# A nanobody against a Streptomyces LuxR-related regulator

The nanobody covered a helical face of a Streptomyces LuxR C-terminal-related transcriptional regulator, along with neighbouring loops and the C-terminal tail. This surface mixed hydrophobic side chains with acidic and basic ones.

Target sequence: MTGPGRPRLGERRRGGRGAGRGRDAEAALSRIEELTLAERDVLRLLGTGLSNAEIAGQLYLSAGTVKAHISRTLTRTGCANRVQAAVLAHDVGLLNDR

Starting nanobody: EVQLVESGGGQVETGGSLRLSCQASGSLSSFGIVAWFRQRPGKEREFVATIFIGDGYTTYGSSVKGRFTISRDNAKSTVYLQMNSLKPEDTAVYYCYARRGRVESWGQGTQVTVSS

Predicted structure:
């Protein structure tokens, strides 16, 4: 059984998440593939739990610009809220060294 | 369809290093991302590292952060995984994965075994 194309894990609905689980990360990668650099930076910073003001400070942007970036990032990734965005950032390793 | 071929796996002692290669049959620029996954014995496949082909940005799973480095050589159509400070829990089959939009490819996998 060579590295199969896209194996079905036969998984049930799951309540818990392990960091870096392959199926979750694989699906998550498809959602962030086309983000701009700015959107990816915003997603990463959301994953760290920073406020909009803290993000604005780190990116040297106005609070209004950060709010617009967050809204766009949530829309493009299909996240309903910041909590989902933080989970997404975790699943694709955005919170770790580059 | 683009094919991915992994190489560089093998047996190594705890604390040792290996470098995995993933060679694509076409240009890497045809992908948005290339990633490494692994499947440890008795475990589900798990994320290891990703590189975004357009700008070279990299991300890592928490269990490998600081020990593994993903990189690429566009001229050779190859993505690498440098694995340092290897531990027995790094023993797994390592898979190369690449995608852009609806097009995705997996390699066949290469075995890495870290002896204690």
């Amino acid at each position: 059984m060579t590295g199969p194309g896209r194996p079905r894990l036969g998984e049930r609905r799951r309540g818990g998440r392990g960091a870096g689980r392959g199926r979750d990360a694989e699906a998550a990668l498809s959602r962030i593939e086309e983000l701009t650099l700015a959107e990816r930076d915003v997603l990463r910073l959301l994953g760290t739990g920073l406020s909009n003001a803290e993000i604005a400070g780190q990116l040297y942007l106005s609070a209004g610009t950060v709010k617009a970036h967050i809204s766009r990032t949530l829309t493009r990734t299909g996240c309903a809220n910041r909590v989902q965005a933080a989970v997404l950032a975790h699943d694709v390793g955005l919170l770790n060294d580059r | 369809e683009v094919q991915l071929v992994e190489s560089g796996g093998g047996q190594v002692e705890t604390g040792g290093s290996l470098r995995l290669s993933c060679q694509a049959s076409g240009s890497l620029s045809s992908f948005g991302i290339v990633a490494w996954f692994r499947q440890r014995p008795g475990k589900e496949r798990e994320f290891v590292a990703t590189i975004f082909i357009g700008d070279g940005y990299t991300t890592y799973g928490s269990s490998v952060k600081g020990r593994f480095t993903i990189s690429r050589d566009n001229a050779k159509s190859t993505v690498y995984l440098q694995m340092n400070s290897l531990k027995p829990e790094d023993t797994a089959v390592y898979y190369c994965y690449a995608r852009r939009g609806r097009v995705e490819s997996w390699g066949q996998g290469t075995q890495v075994t870290v002896s204690s």

All structures were predictions, and effects on binding were computed from them rather than measured. Residues are numbered sequentially along each chain, without an antibody numbering scheme. Every replacement was in the nanobody, and each variant was made from and compared with the baseline, the best design up to that point.

## CDR2 against the helices and tail

T59→I produced a large predicted loss. In CDR2, T59 had hydrogen-bonded to the backbone of target V92 while resting against target G93 and L94. Isoleucine is also β-branched but has no hydroxyl, and the variant could not be placed reliably, suggesting that this polar contact helped to position the loop.

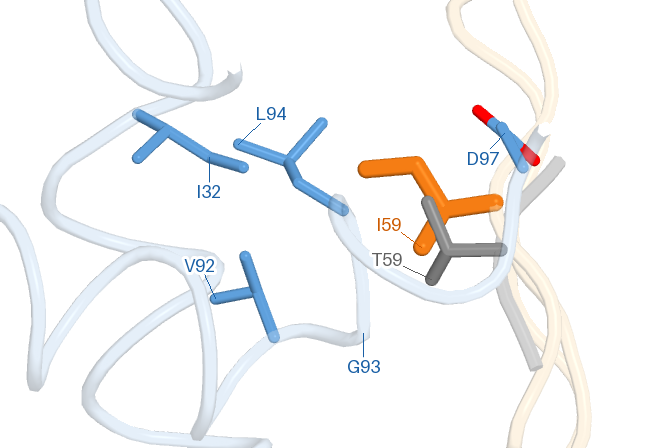
T59→I near target V92, G93 and L94, with the old side chain in gray, the new one in orange and target residues in blue. Each close-up shows one of several predicted models, with close polar atoms joined by dashes; some don't hold up in repeat predictions, and the text doesn't count them.

F52→A + Y57→D ranked far worse. F52 had lain against target I32 and R40, and Y57 against target R40 and L94. Removing both rings left no dependable binding pose, and the two effects could not be separated.

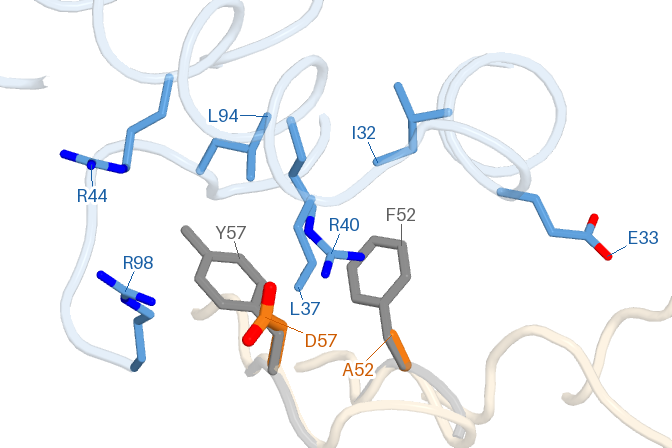
F52→A + Y57→D overlaid on the baseline pose, near target I32, R40 and L94.

With T50→M + Y57→E, the modelled interface deteriorated. M50 kept the contact with target L29 and added I32, while E57 formed salt bridges with target R40, R44 and R98. However, position 57 no longer covered target L94, and nanobody Y60 and Y97 lost packing contacts. Charge pairing may have been a poor trade for nonpolar contact, although M50 could also have been responsible.

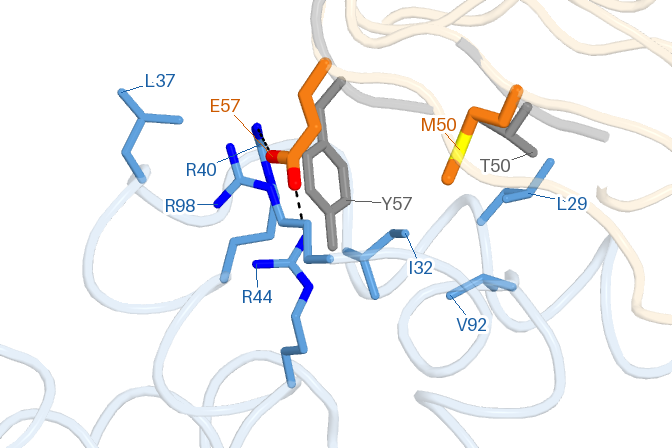
T50→M + Y57→E with target L29, I32, R40, R44 and R98.

## CDR1 and CDR3 at the acidic patch

G32→R + G101→T ranked better. G32 in CDR1 had only grazed target E33, whereas R32 lay against both E33 and E34, where a positive charge plausibly suited the surface. In CDR3, position 101 gave up its backbone hydrogen bond to target E33, and neighbouring R102 made one instead. Neither replacement was tested alone, and both entered the baseline.

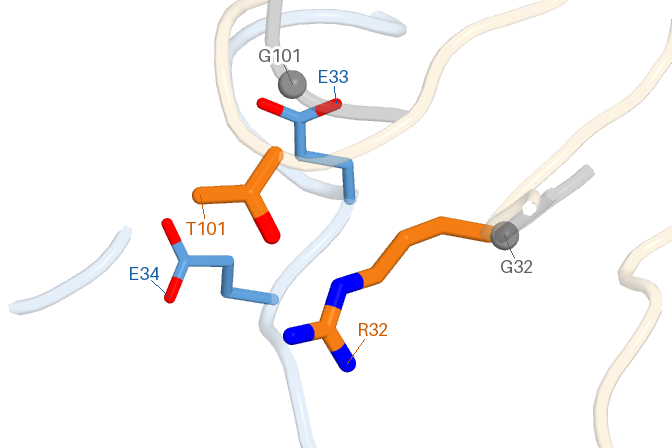
G32→R + G101→T beside target E33 and E34.

## The tail-facing side of CDR2 and the CDR3 tip

Y57→F + R100→D gave a predicted loss. In the new baseline, Y57 also touched and hydrogen-bonded to target D97, while F57 retained only target R40 and L94. Position 100 hardly met target E33 with either side chain, but nanobody R102 lost its bond to that residue. The missing hydroxyl or an added negative charge near the acidic patch could each have contributed.

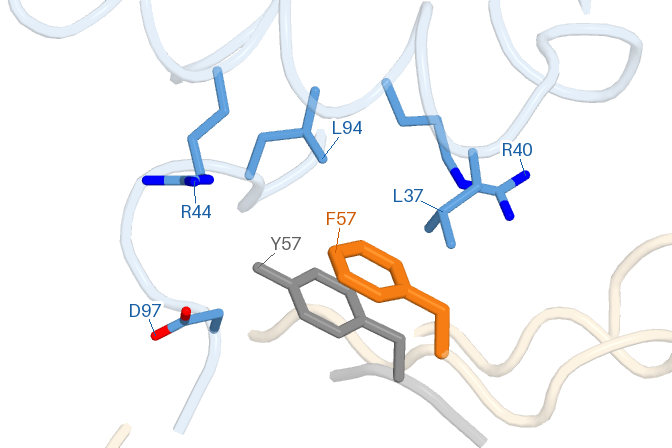
Y57→F with target R40, L94 and D97.

Y57→M + T58→E left the ranking about level and was not kept. M57 still met target L94 and D97 but lost R40 and the hydrogen bond. Position 58, previously at the fringe of the interface, formed a backbone-to-backbone hydrogen bond with target R98, which may have compensated.

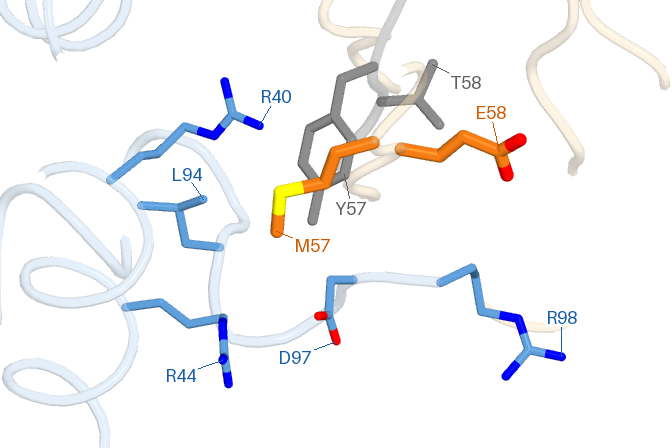
Y57→M + T58→E near target R40, L94, D97 and R98.

The modelled interface deteriorated with A35→G + T101→S. Position 35 in CDR1 lost its faint contact with target L29. Unlike T101, S101 hydrogen-bonded to target E33 and E34, but nanobody R102 and Y60 lost bonds to target E33 and N96, respectively, and Y57 left target R40. The new bonds thus came with losses elsewhere, and neither replacement could be singled out.

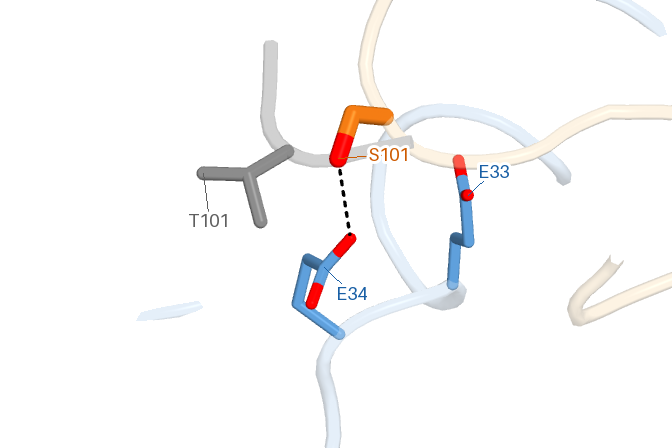
T101→S beside target E33 and E34.

Y57→W brought a predicted gain. Tryptophan preserved the packing against target R40, L94 and D97 and extended it to L37, D41 and R44. Its larger ring probably filled the space between helix and tail more completely, covering both leucines and the nonpolar stems of charged residues. W57 joined the baseline.

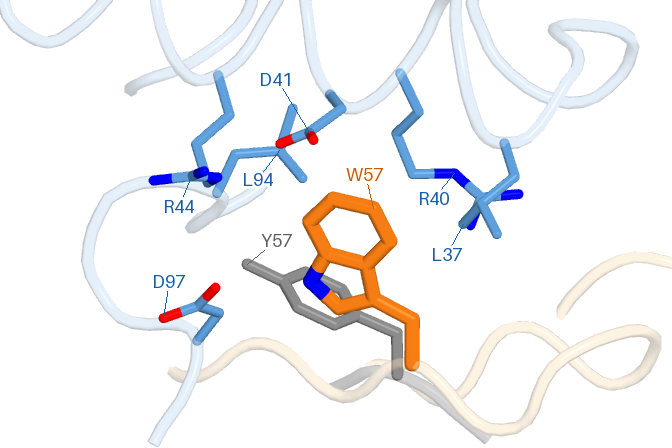
Y57→W among target L37, R40, D41, R44, L94 and D97.

## CDR2 and CDR3 along the central helix

R102→K made no appreciable difference to the ranking, so R102 stayed. This CDR3 position bonded to target E33 through its backbone, and lysine preserved both that bond and the positive charge. Elsewhere, nanobody D55 gained contact with target L37, while W106 lost contact with target E26.

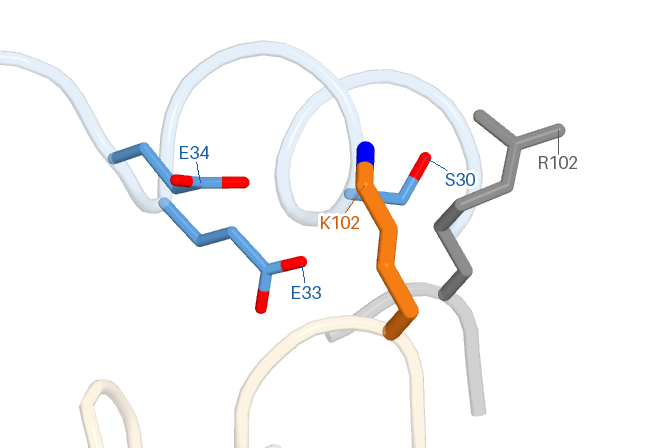
R102→K near target S30, E33 and E34.

For F52→L, the predicted loss was large. The contacts of F52 with target I32 and R40 gave way to an uncertain pose. Hydrophobic character alone was apparently insufficient, perhaps because a flat ring could lie along the arginine while also reaching the isoleucine.

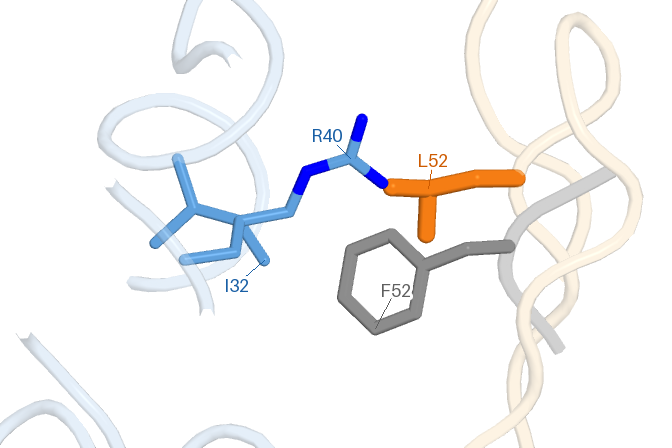
F52→L beside target I32 and R40.

R99→K ranked far worse. Lysine at this CDR3 position kept the salt bridge to target E33 and the contact with S30, but lacked arginine's packing against L29 and E33. Nanobody F47 also lost its contacts with target G20, and the backbone bond to target E33 shifted from R102 to T101. The broad guanidinium group therefore seemed to supply shape as well as charge.

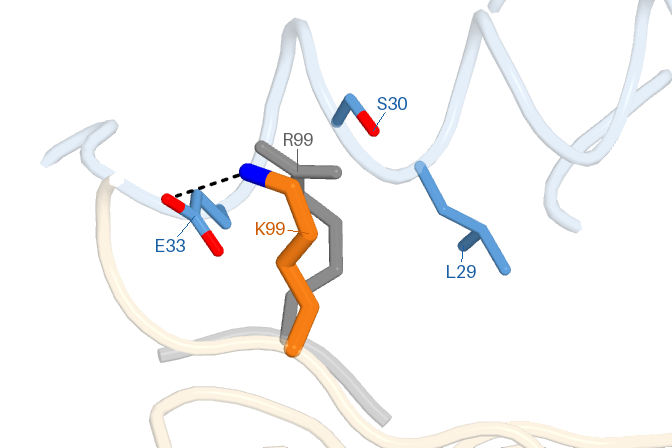
R99→K with target L29, S30 and E33.

R102→M led to a predicted loss. The backbone bond to target E33 disappeared, as did the contacts between nanobody F47 and target G20, although nanobody R32 gained a salt bridge with target E34. Since lysine had been tolerated, a positive charge here may have helped hold the loop near the acidic patch.

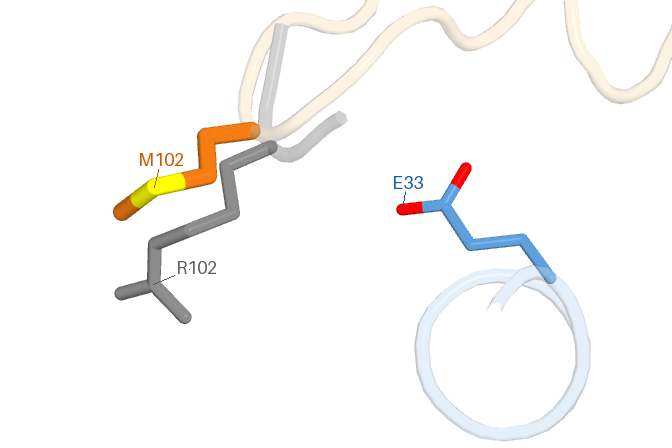
R102→M beside target E33.

## Across the three loops and the edge of CDR3

R32→N + W57→F ranked worse. N32 hydrogen-bonded to target E33 but no longer reached E34. F57 kept target R40 and L94 and picked up R98, while losing L37, D41, R44 and D97. Nanobody Y60 also lost its backbone pairing with target N96. Both shorter side chains covered less of the target, and either could have accounted for the decline.

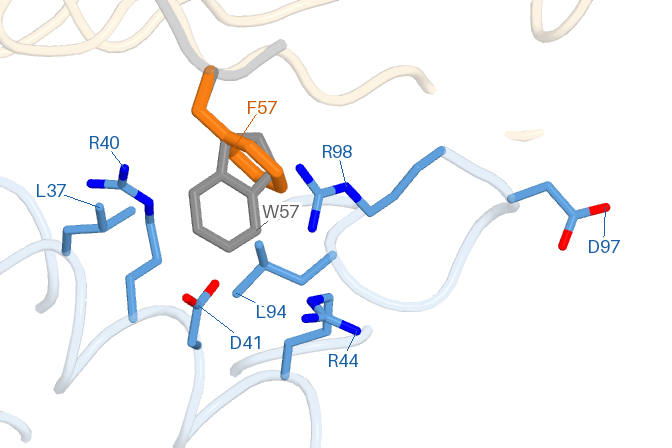
W57→F near target L37, R40, D41, R44, L94, D97 and R98.

With F52→S + T59→A, the modelled interface deteriorated sharply. The pair removed the ring against target I32 and R40 and the hydroxyl directed at target V92, and no trustworthy pose emerged. This agreed with the earlier single replacements at both positions.

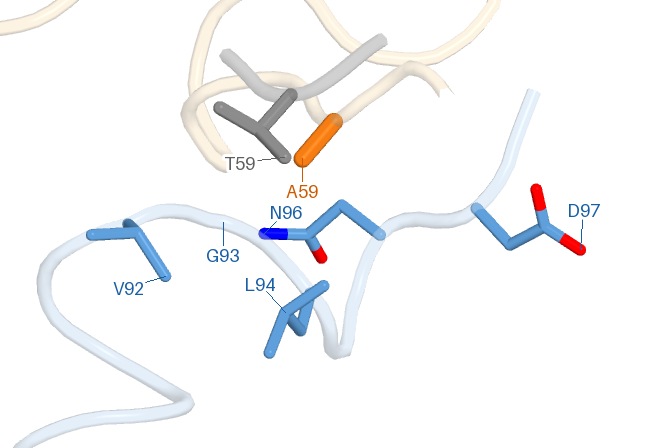
T59→A near target V92, G93 and L94.

R99→Q + R100→Y caused a large predicted loss. Glutamine could not reproduce the salt bridge from R99 to target E33, and the complex was too uncertain for contacts to be assigned. R100 had made little contact, so position 99 was the likelier cause, though tyrosine might also have disturbed the loop.

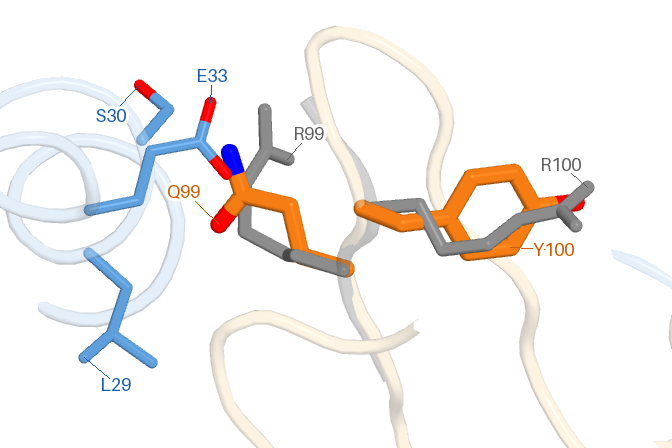
R99→Q + R100→Y overlaid on the baseline pose, near target L29, S30 and E33.

W57→F + E104→N ranked worse. In CDR3, E104 had sat close to the similarly charged target E26, and asparagine removed that pairing without making a stable contact of its own. F57 retained only target R40 and D97. The reduced packing probably outweighed any electrostatic relief.

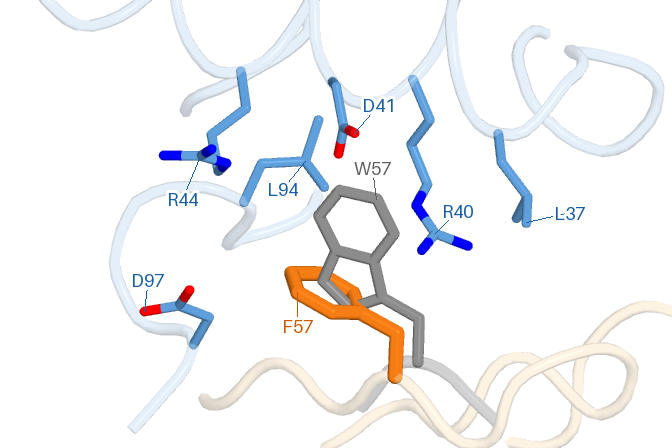
W57→F with target L37, R40, D41, R44, L94 and D97.

The modelled interface improved with F31→L + E104→K. Position 31 in CDR1 made no consistent target contact before or after. K104 turned the like-charge pairing with target E26 into a salt bridge, and nanobody D55 gained contact with target L37. The charge reversal was the more evident explanation, but it was not tested alone. Both replacements were kept.

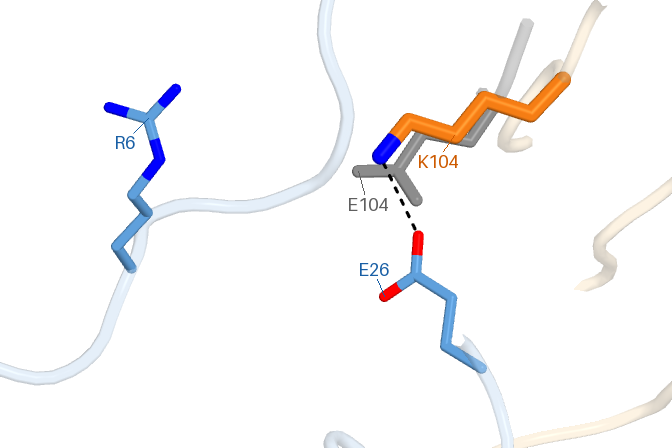
E104→K near target R6 and E26.

## The resulting complex

The best design carried F31→L + G32→R + Y57→W + G101→T + E104→K. It ranked far better than the starting nanobody, and its interface was predicted with confidence.

Final nanobody: EVQLVESGGGQVETGGSLRLSCQASGSLSSLRIVAWFRQRPGKEREFVATIFIGDGWTTYGSSVKGRFTISRDNAKSTVYLQMNSLKPEDTAVYYCYARRTRVKSWGQGTQVTVSS

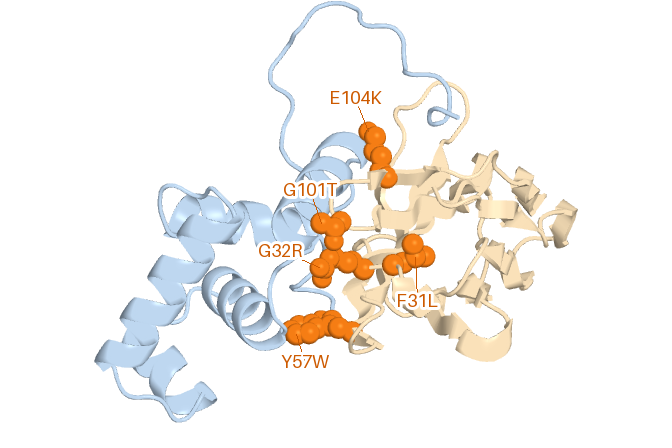
The whole final complex, with the target in pale blue, the nanobody in pale orange and side chains that differ from the start as orange spheres.

## What the predictions favored

In CDR2, the predictions favored phenylalanine at 52 against target I32 and R40, threonine at 59 bonding to the backbone of target V92, and tryptophan at 57 spanning the helix and tail. In CDR3, they favored arginine at 99 to combine packing on target L29 with a salt bridge to E33, and a basic residue at 102. R32 near target E33 and E34 and K104 opposite target E26 suggested a wider preference for positive charge on that side, though each arrived with another replacement.

Nanobody F37, F47, Y97 and W106 supplied aromatic packing around target A25, E26, L29 and V92 in the final model, but were never varied.

The predictions argued against smaller, nonaromatic residues at 52, losing the hydroxyl at 59, lysine at 99 and methionine at 102. Variants with phenylalanine or an acidic residue at 57 also ranked worse, always alongside a second replacement. New salt bridges or hydrogen bonds did not ensure a predicted gain when existing packing was lost.